# Fitting an antibody to an OB-fold protein from Mesorhizobium

The surface covered by this antibody was a patchwork of strands and loops, where acidic side chains and arginines lay beside a hydrophobic patch. It belonged to an OB-fold domain-containing protein from Mesorhizobium, and the sequence used may be just one domain of that protein. Every structure and binding effect described here was computed, not measured.

Target sequence: MQWVECSGNGRIYSYSVTRRGDPYAIAFVTLDEGPKMMTNIVDCPVDKIAIDQQVSVVFRDLEGVPTPMFRPSAAL

Starting antibody Fv: VH: EVQLQQSGAELVRPGALVKLSCKASGFTSTNYRIHWVKQRPEQGLEWIGRIIMGSGNTIYDPKFQGKASITADTSSNTAYLQLSSLTSEDTAVYYCAREELIGLTTGMNYWGQGTSVTVSS VL: DIQMTQSPASLSVSVGETVTITCRASENIDFLRAWYQQKQGKSPQLLVYAADNLADGVPSRFSGSGSGTQYSLKINSLQSEDFGNYYCQHEGSSGIWTFGGGTKLEIK

The predicted pose of the binder on its target:
């Protein structure tokens, strides 16, 4: 199982923000384990999103299916 | 302009049933939940439950199971709260609130104006 | 489910003072979902999300903080429009959301 083997941490590789309506962000995240995945960034103000920002997985329920999304990691 | 418009005030007798509505307009996202929140006079907020608009999937606080039924009509972007077997404990203002599932801001971002339900003998 | 204990229940303060409202979870949580403000006769409004992010349009005199079981909402230099009720909220892993008991903020 992939998520059982992953820390759930990574860094933003690239992102695009759509501001029409409620702002949302689609991003590619490079996991600490190496792979990249396309996902959404949540729990982050638009002006705080940055390339190489550290992020951690959070699961959001879309249509009854837990879906991995990423939020800024807690600061040290 | 985004808006959650709730149905009008209800004055009902004990034992009756009421169905409240919450219509969303002006939103562009289809990935959202509608939450229902109860507030009795001079009291705090109580979370009743929520519905995922696309799937119709619901979750309720156990305190409201058997009391509340949440449904939706996705074609009209309308959620409903049905309250059954009304008692004086059900006298409250009922709010609907919208949670964006994929947005940068999370939580209950948008609130309806509230619907007053008064249960009187 | 997790209980959210909010304190104080009420607070009487003067304009210009600094106020801190706390919310304690009965066990460690990942982060507090939100803080809401409700003015008299109005619907609640989102104030802070994900522990420490200000919602759009919220003045910078508001700030959220905390981790684990302890979370706080701070209002620096209180203004007359800040009076009302404040509620913290947790989103449980079971999908059940829980409000704190609320804090009534009144003019002294």
């Amino acid at each position: 199982m992939q998520w059982v083997e992953c820390s759930g941490n990574g860094r933003i590789y690239s992102y695009s923000v759509t501001r029409r309506g409620d702002p949302y962000a689609i991003a590619f995240v490079t996991l600490d384990e190496g792979p990249k995945m396309m996902t959404n960034i949540v729990d982050c103000p638009v002006d705080k999103i940055a390339i190489d920002q550290q992020v951690s997985v959070v699961f959001r329920d879309l249509e009854g299916v837990p879906t991995p999304m990423f939020r800024p990691s807690a600061a040290l | 302009e985004v808006q959650l418009q709730q149905s009008g005030a209800e004055l009902v007798r004990p034992g009756a049933l009421v169905k409240l509505s919450c219509k969303a307009s002006g939103f562009t996202s289809t990935n959202y939940r509608i939450h229902w929140v109860k507030q009795r006079p001079e009291q705090g907020l109580e979370w009743i439950g929520r519905i995922i608009m696309g799937s119709g999937n619901t979750i309720y606080d156990p305190k409201f199971q058997g009391k509340a039924s949440i449904t939706a009509d996705t074609s009209s972007n309308t959620a409903y709260l049905q309250l059954s077997s009304l008692t004086s404990e059900d006298t409250a203002v009922y709010y609907c609130a919208r949670e964006e599932l994929i947005g940068l801001t999370t939580g209950m971002n948008y609130w309806g104006q509230g619907t007053s339900v008064t249960v009187s003998s | 489910d997790i209980q959210m204990t909010q304190s104080p229940a009420s607070l009487s303060v003067s304009v210009g003072e600094t106020v801190t409202i706390t919310c304690r979870a009965s066990e460690n949580i990942d982060f507090l979902r939100a803080w809401y403000q409700q003015k008299q006769g109005k619907s609640p409004q989102l104030l802070v999300y994900a522990a420490d992010n200000l919602a759009d349009g919220v003045p910078s005199r508001f700030s959220g903080s905390g981790s684990g079981t302890q979370y706080s909402l701070k209002i620096n230099s209180l203004q007359s429009e800040d009076f009302g009720n404040y509620y913290c909220q947790h989103e449980g892993s079971s999908g059940i959301w829980t409000f704190g008991g609320g804090t009534k903020l009144e003019i002294k």

Antibody residues are labelled HC or LC, for heavy or light chain, and numbered sequentially along each chain. Residues without either label belong to the target. A script chose the replacements, and each mutant was built on and compared with the best design so far, called the working design.

## 1. HC G103M and HC Y110H

Both positions lay in CDR-H3. HC G103 grazed the target's P23, Y24 and I41 through D43, while HC Y110 rested against D22 and hydrogen-bonded to it.

The variant showed greatly reduced predicted binding and was set aside. It could not be placed reliably on the target. Methionine may have crowded a spot suited to glycine, or the shorter histidine may have missed D22.

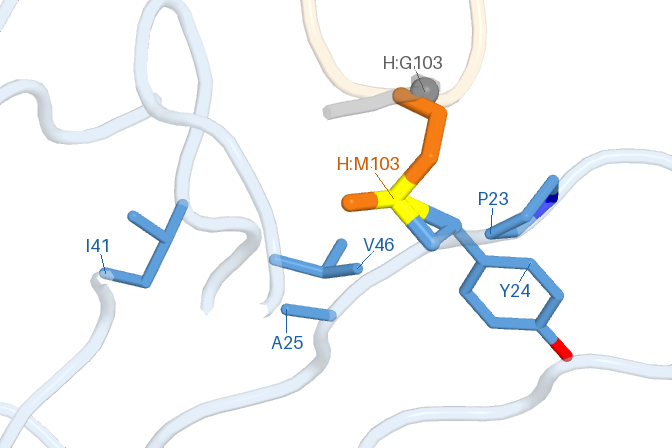
HC G103M near the target's P23, Y24, A25, I41 and V46, with the old side chain in gray, the new one in orange and target residues in blue. These views use one predicted model apiece and draw its polar contacts as dashes; the text follows the consensus of the predictions, so the two can differ.

## 2. HC L104W and LC A50Q

HC L104 nestled among P23, Y24, A25, I41, C44, V46 and I49, its backbone hydrogen-bonded to those of P23, D43 and C44. LC A50, in CDR-L2, sat against D43.

Predicted binding fell far behind that of the working design, which was retained. No dependable binding arrangement emerged. Both replacements added bulk at close contacts, and tryptophan may simply have been too large for the leucine's niche.

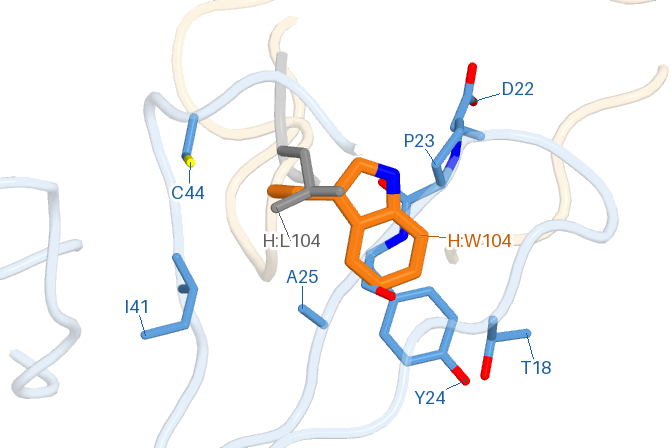
HC L104W overlaid on the earlier design's pose, near the target's P23, Y24, A25, I41 and C44.

## 3. HC T106D

HC T106, in CDR-H3, lay against the target's D43 and formed a hydrogen bond with it.

Here the replacement lowered predicted binding and was dropped. The mutant's position was uncertain, but the chemistry suggested a reason: a hydroxyl able to donate a hydrogen bond to D43 had given way to a negative charge that would repel it.

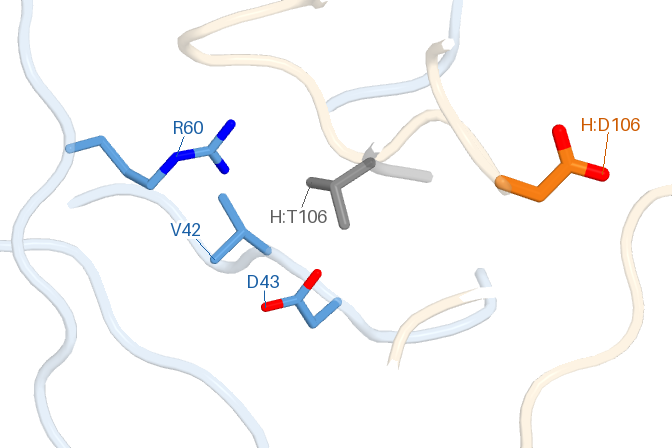
HC T106D overlaid on the earlier design's pose, with the target's V42, D43 and R60.

## 4. HC G103F and LC F31W

HC G103 skimmed the target around P23 and D43, and LC F31, in CDR-L1, leaned on R71.

The variant showed much weaker predicted binding and went no further. Its contacts could not be established. Like methionine, phenylalanine may have needed more room than HC 103 offered, although the larger LC ring could also have contributed.

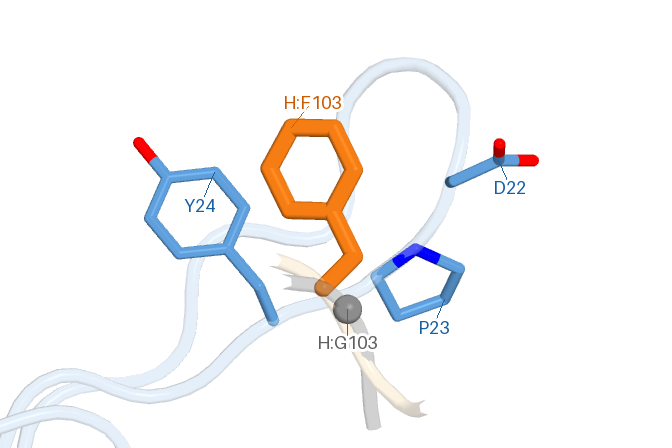
HC G103F beside the target's D22, P23 and Y24.

## 5. HC I52T and HC G54D

In CDR-H2, HC I52 touched the target's E63, while HC G54 had no consistent contact.

Modelled binding trailed the working design by a wide margin, so neither replacement was kept. There was no trustworthy complex to inspect. Threonine offered less nonpolar surface, and the new aspartate may have been unwelcome near the acidic D61 and E63.

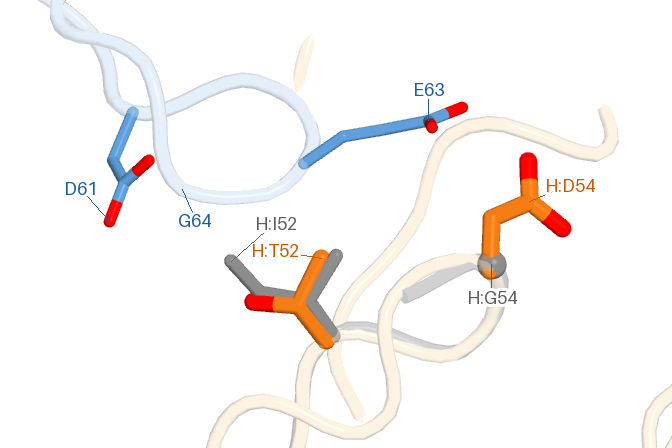
HC I52T and HC G54D overlaid on the earlier design's pose, with the target's D61, E63 and G64.

## 6. HC S55H and HC T106L

HC S55, in CDR-H2, contacted E63, and HC T106 hydrogen-bonded to D43.

Here the pair sharply lowered predicted binding and was discarded. The antibody found no convincing position. Leucine, like aspartate earlier, lacked threonine's hydroxyl, consistent with D43 favoring a hydrogen-bond donor there. Histidine's share of the loss was unknown.

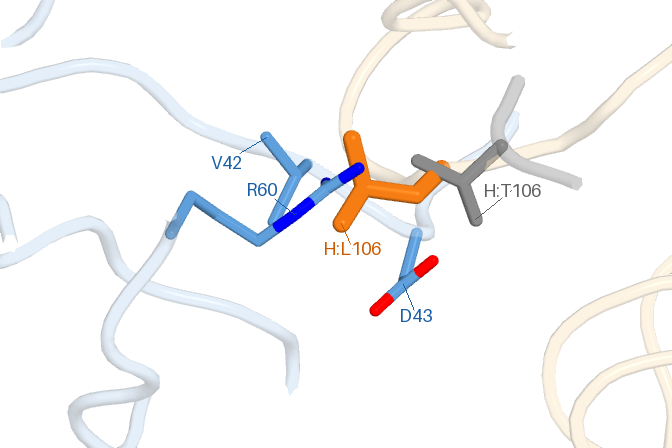
HC T106L overlaid on the earlier design's pose, with the target's V42, D43 and R60.

## 7. HC N109K and LC F31R

HC N109, in CDR-H3, had no lasting contact with the target. LC F31 lay against R71.

The variant showed improved predicted binding and became the working design. HC K109 formed a salt bridge with D22. LC R31 touched R71 and A74 and hydrogen-bonded to the backbone of P72, while LC D30 gained a salt bridge with R71. These polar links plausibly outweighed having two arginines close together, though neither replacement could be credited alone.

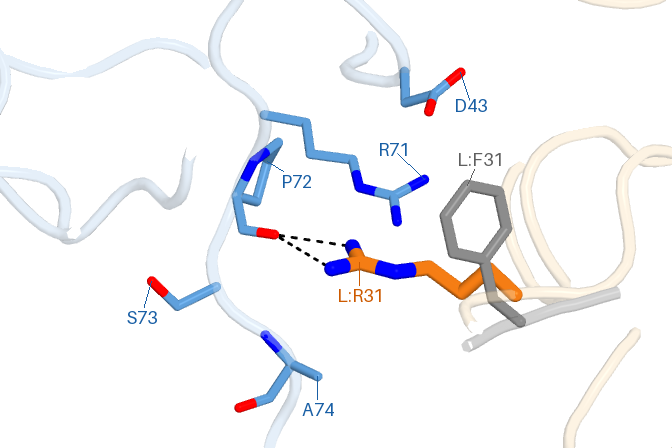
LC F31R with the target's D43, R71, P72, S73 and A74.

## 8. HC L104F and LC R31F

HC L104 occupied the hydrophobic patch around Y24, V46 and I49. LC R31 touched R71 and A74 and bonded to the P72 backbone.

Predicted binding dropped far below that of the working design, which stayed in place. The mutant's placement was unreliable. As with tryptophan, a rigid ring may have fitted worse than leucine at HC 104, but the LC reversion also removed a hydrogen-bond donor.

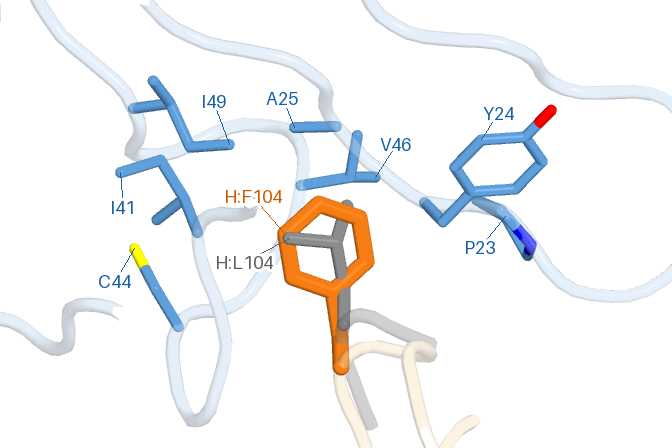
HC L104F among the target's P23, Y24, A25, I41, C44, V46 and I49.

## 9. HC I52R and LC R31F

HC I52 now only brushed D61 and E63, while LC R31 held its contacts with R71, P72 and A74.

Here the replacements greatly lowered predicted binding and were not adopted. No clear complex formed in the model. Arginine might seem a natural partner for that acidic pair, but any benefit could have been masked by its bulk or by the LC reversion.

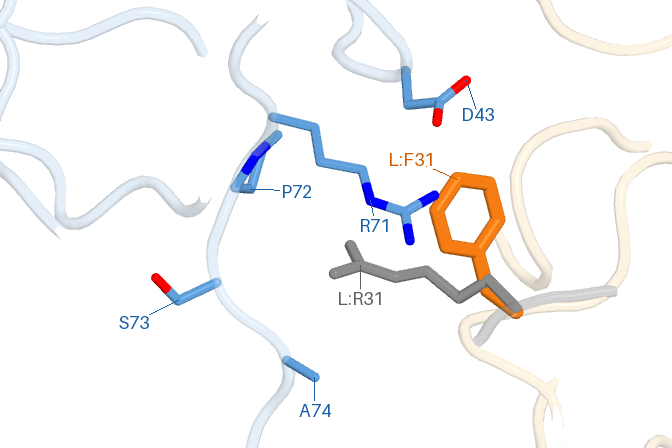
LC R31F overlaid on the earlier design's pose, with the target's D43, R71, P72, S73 and A74.

## 10. HC R50Y and HC L101W

HC R50, in CDR-H2, had paired with D61 at the start but had no stable contact in the working design. HC L101, in CDR-H3, rested on L62.

The variant showed a large fall in predicted binding and was abandoned. With its geometry unresolved, either overcrowding at L62 or the loss of positive charge near D61 remained possible.

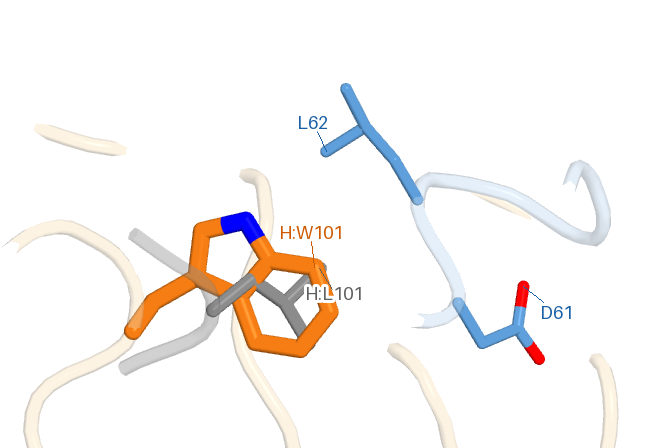
HC L101W beside the target's D61 and L62.

## 11. HC Y110K and LC D30A

HC Y110 lay against D22 and hydrogen-bonded to it. LC D30, in CDR-L1, formed a salt bridge with R71.

Computed binding lagged far behind the working design, and both replacements were dropped. No reliable contacts could be read. Alanine could not maintain the salt bridge, and lysine, despite its complementary charge, may have been a poor substitute for tyrosine's ring and hydroxyl.

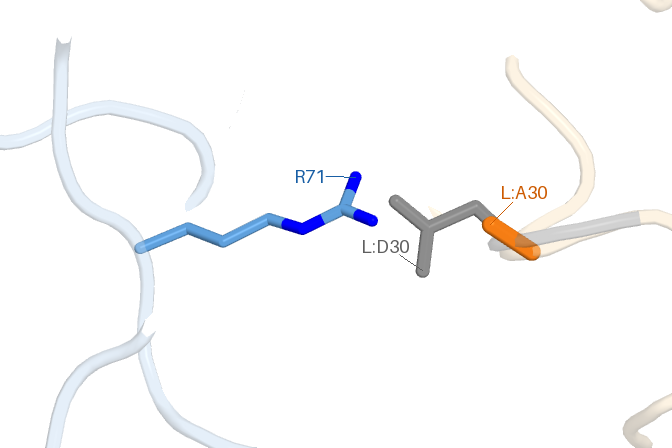
LC D30A and the target's R71.

## 12. HC E100Q and LC N53G

HC E100, in CDR-H3, touched D22 despite their shared negative charge. LC N53, in CDR-L2, rested against P45.

Here the pair lowered predicted binding and was not kept. HC Q100 still touched D22, and HC R98 gained a salt bridge to it. However, LC G53 hardly reached P45, LC R31 lost its contact with R71, and HC E99 lost a salt bridge with R60. Those losses may have outweighed the relief of charge repulsion.

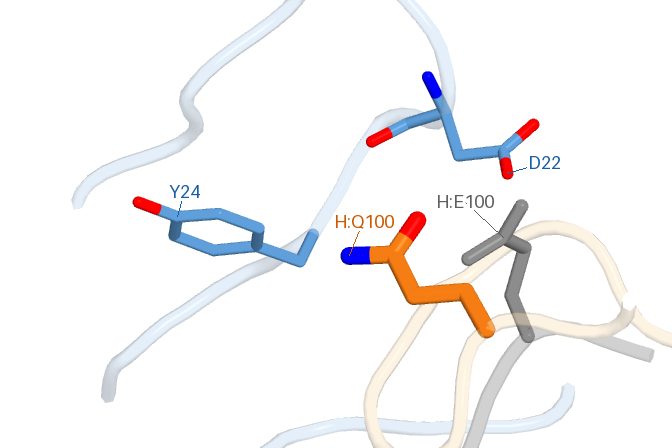
HC E100Q with the target's D22 and Y24.

## 13. HC Y110G and LC D30F

HC Y110 was hydrogen-bonded to D22, and LC D30 was paired with R71.

The variant showed far poorer predicted binding and was set aside. It had no well-defined position on the target. Every substitute tried at HC 110 had now accompanied a large loss, suggesting that tyrosine mattered, although each came with another replacement.

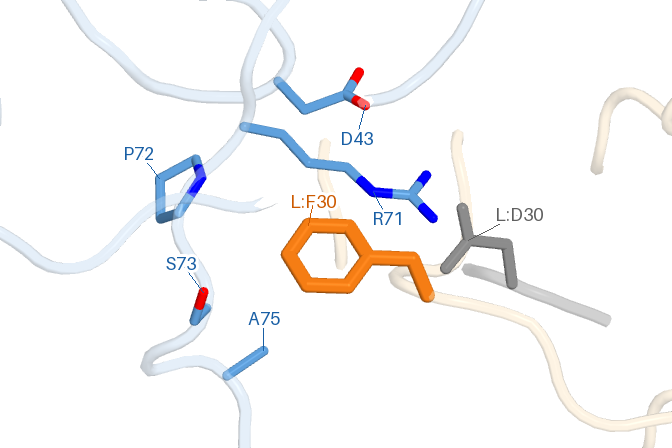
LC D30F with the target's D43, R71, P72, S73 and A75.

## 14. HC T105N

HC T105 sat in CDR-H3 between HC L104 and HC T106, with no persistent target contact of its own.

Predicted binding surpassed that of the working design, and the replacement was carried forward. HC N105 only grazed P23, while HC T106 gained contact with V42. At R60, both the nearby positive charge of HC R33 and the salt bridge from HC E99 disappeared. The contacts did not clearly explain the gain; asparagine may have favored a better loop shape.

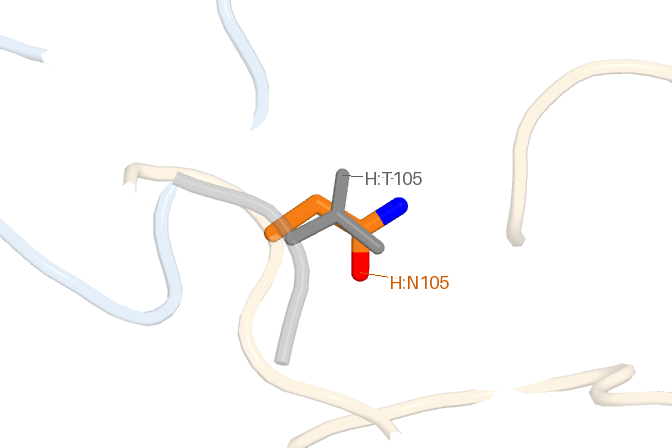
HC T105N, with no target residue close enough to be drawn.

## 15. HC E99T and LC R31Y

HC E99, in CDR-H3, no longer engaged the target consistently. LC R31 bonded to the P72 backbone and touched A74 and the like-charged R71.

Here the pair raised predicted binding and entered the working design. HC T99 made no regular contact, but LC Y31 hydrogen-bonded to D43 and R60 and lay against D43, V58 and R71. HC R33 and HC R50 engaged D61, while LC D30 lost its salt bridge and CDR-H3 shed some hydrophobic contact. Tyrosine plausibly helped by combining a ring with the hydroxyl that phenylalanine and tryptophan lacked, though its effect was not isolated.

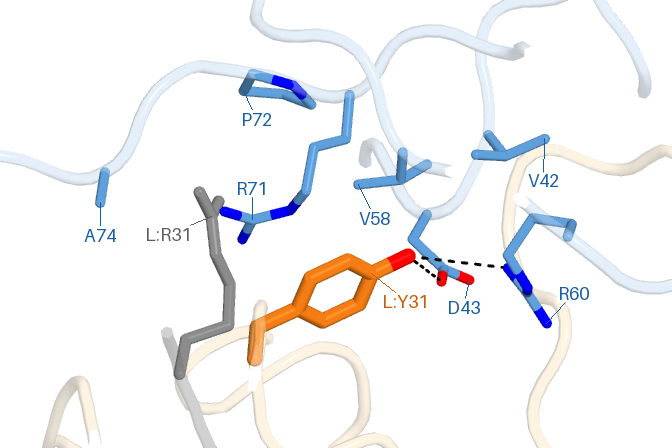
LC R31Y with the target's V42, D43, V58, R60, R71, P72 and A74.

## 16. HC G107A and LC Y49F

HC G107, in CDR-H3, lightly touched D43, and the framework residue LC Y49 pressed against it.

The variant showed stronger predicted binding and became the working design. HC A107 had no stable target contact, and LC F49 merely skimmed D43 and C44. HC L104 lost its contact with I41 and its backbone bond to D43. The contacts offered no obvious explanation, though alanine may have stiffened the loop.

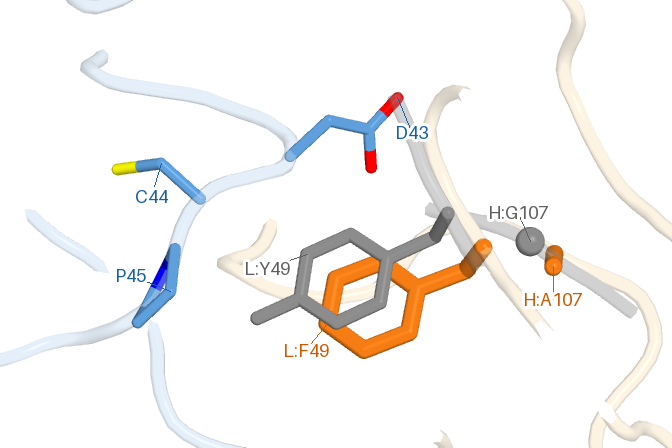
LC Y49F and HC G107A with the target's D43, C44 and P45.

## 17. HC S55A and LC F49Y

HC S55 now hydrogen-bonded to E63, while LC F49 made glancing contact with D43 and C44.

Predicted binding fell well short of the working design, a large loss, and neither replacement was retained. LC Y49 again pressed on D43, and HC L104 recovered its backbone bond there. HC A55 touched E63 without a hydrogen bond, HC N57 lost contact with E63, and HC R33 lost a salt bridge with D61. A loosened hold on this acidic stretch was a plausible cause, though the LC reversion may have contributed.

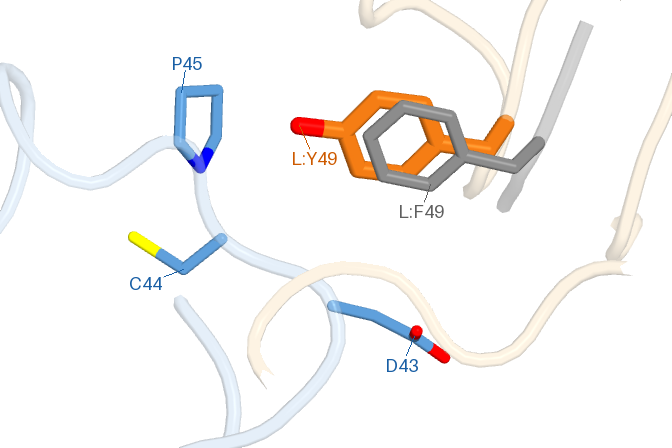
LC F49Y with the target's D43, C44 and P45.

## 18. HC S55R and LC S93Q

HC S55 donated a hydrogen bond to E63, and LC S93, in CDR-L3, sat against P66.

Here the pair steeply lowered predicted binding, leaving the working design unchanged. HC R55 touched E63 but formed no salt bridge, and LC Q93 lost hold of P66. New contacts from HC L104 to I41 and from LC F49 to P45 apparently did not compensate. The small serines may have fitted where longer side chains could not.

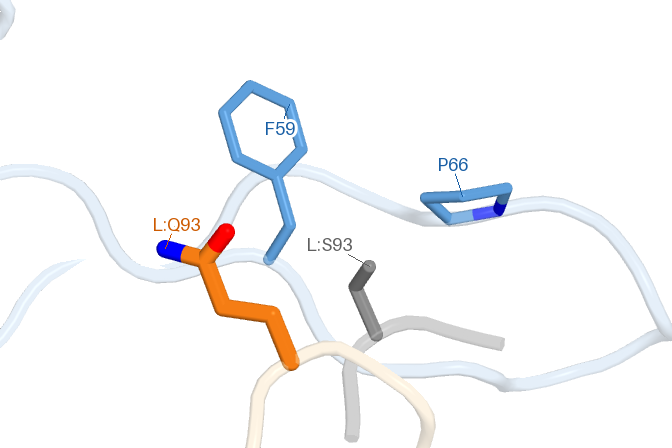
LC S93Q with the target's F59 and P66.

## What this target wants from a binder

The best design was mutant 16, which carried HC E99T, T105N, G107A and N109K with LC F31Y and Y49F. Its predicted binding was far better than that of the starting antibody, and its interface was modelled with confidence.

Final design: VH: EVQLQQSGAELVRPGALVKLSCKASGFTSTNYRIHWVKQRPEQGLEWIGRIIMGSGNTIYDPKFQGKASITADTSSNTAYLQLSSLTSEDTAVYYCARTELIGLNTAMKYWGQGTSVTVSS VL: DIQMTQSPASLSVSVGETVTITCRASENIDYLRAWYQQKQGKSPQLLVFAADNLADGVPSRFSGSGSGTQYSLKINSLQSEDFGNYYCQHEGSSGIWTFGGGTKLEIK

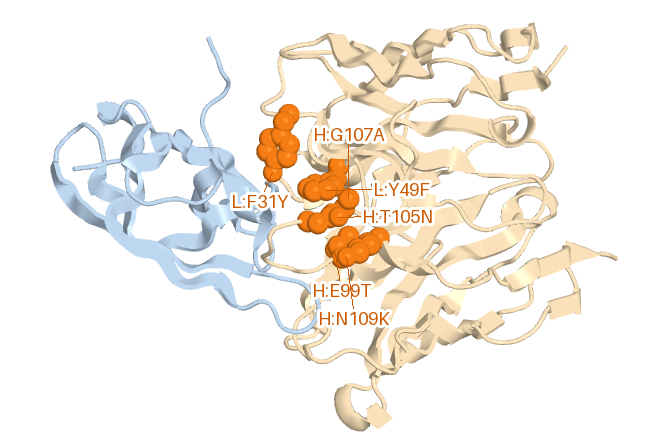
The whole final complex, with the target in pale blue, the antibody in pale orange and side chains that differ from the start as orange spheres.

The predictions favored a close-fitting CDR-H3: glycine at HC 103 bonding to the D43 backbone, leucine at HC 104 against P23, Y24, V46 and I49, and aliphatic side chains at HC 101 and HC 102 covering L62, N40 and M69. Asparagine at HC 105 helped with little direct contact.

Around that core, they favored well-placed polar partners. The hydroxyls of HC T106 and LC Y31 served D43 and R60, and LC E91 paired with R60. HC K109 and HC Y110 held D22, HC R33 and HC R50 paired with D61, and HC S55 and HC N57 bonded to E63.

The clearest thing to avoid was a negative charge at HC 106. Extra bulk at HC 101, HC 103 or HC 104, and the loss of HC Y110 or HC S55, also accompanied large predicted losses, though always alongside another replacement. Opposite charge alone did not ensure a better prediction, and appeared to pay only where the side chain also fitted.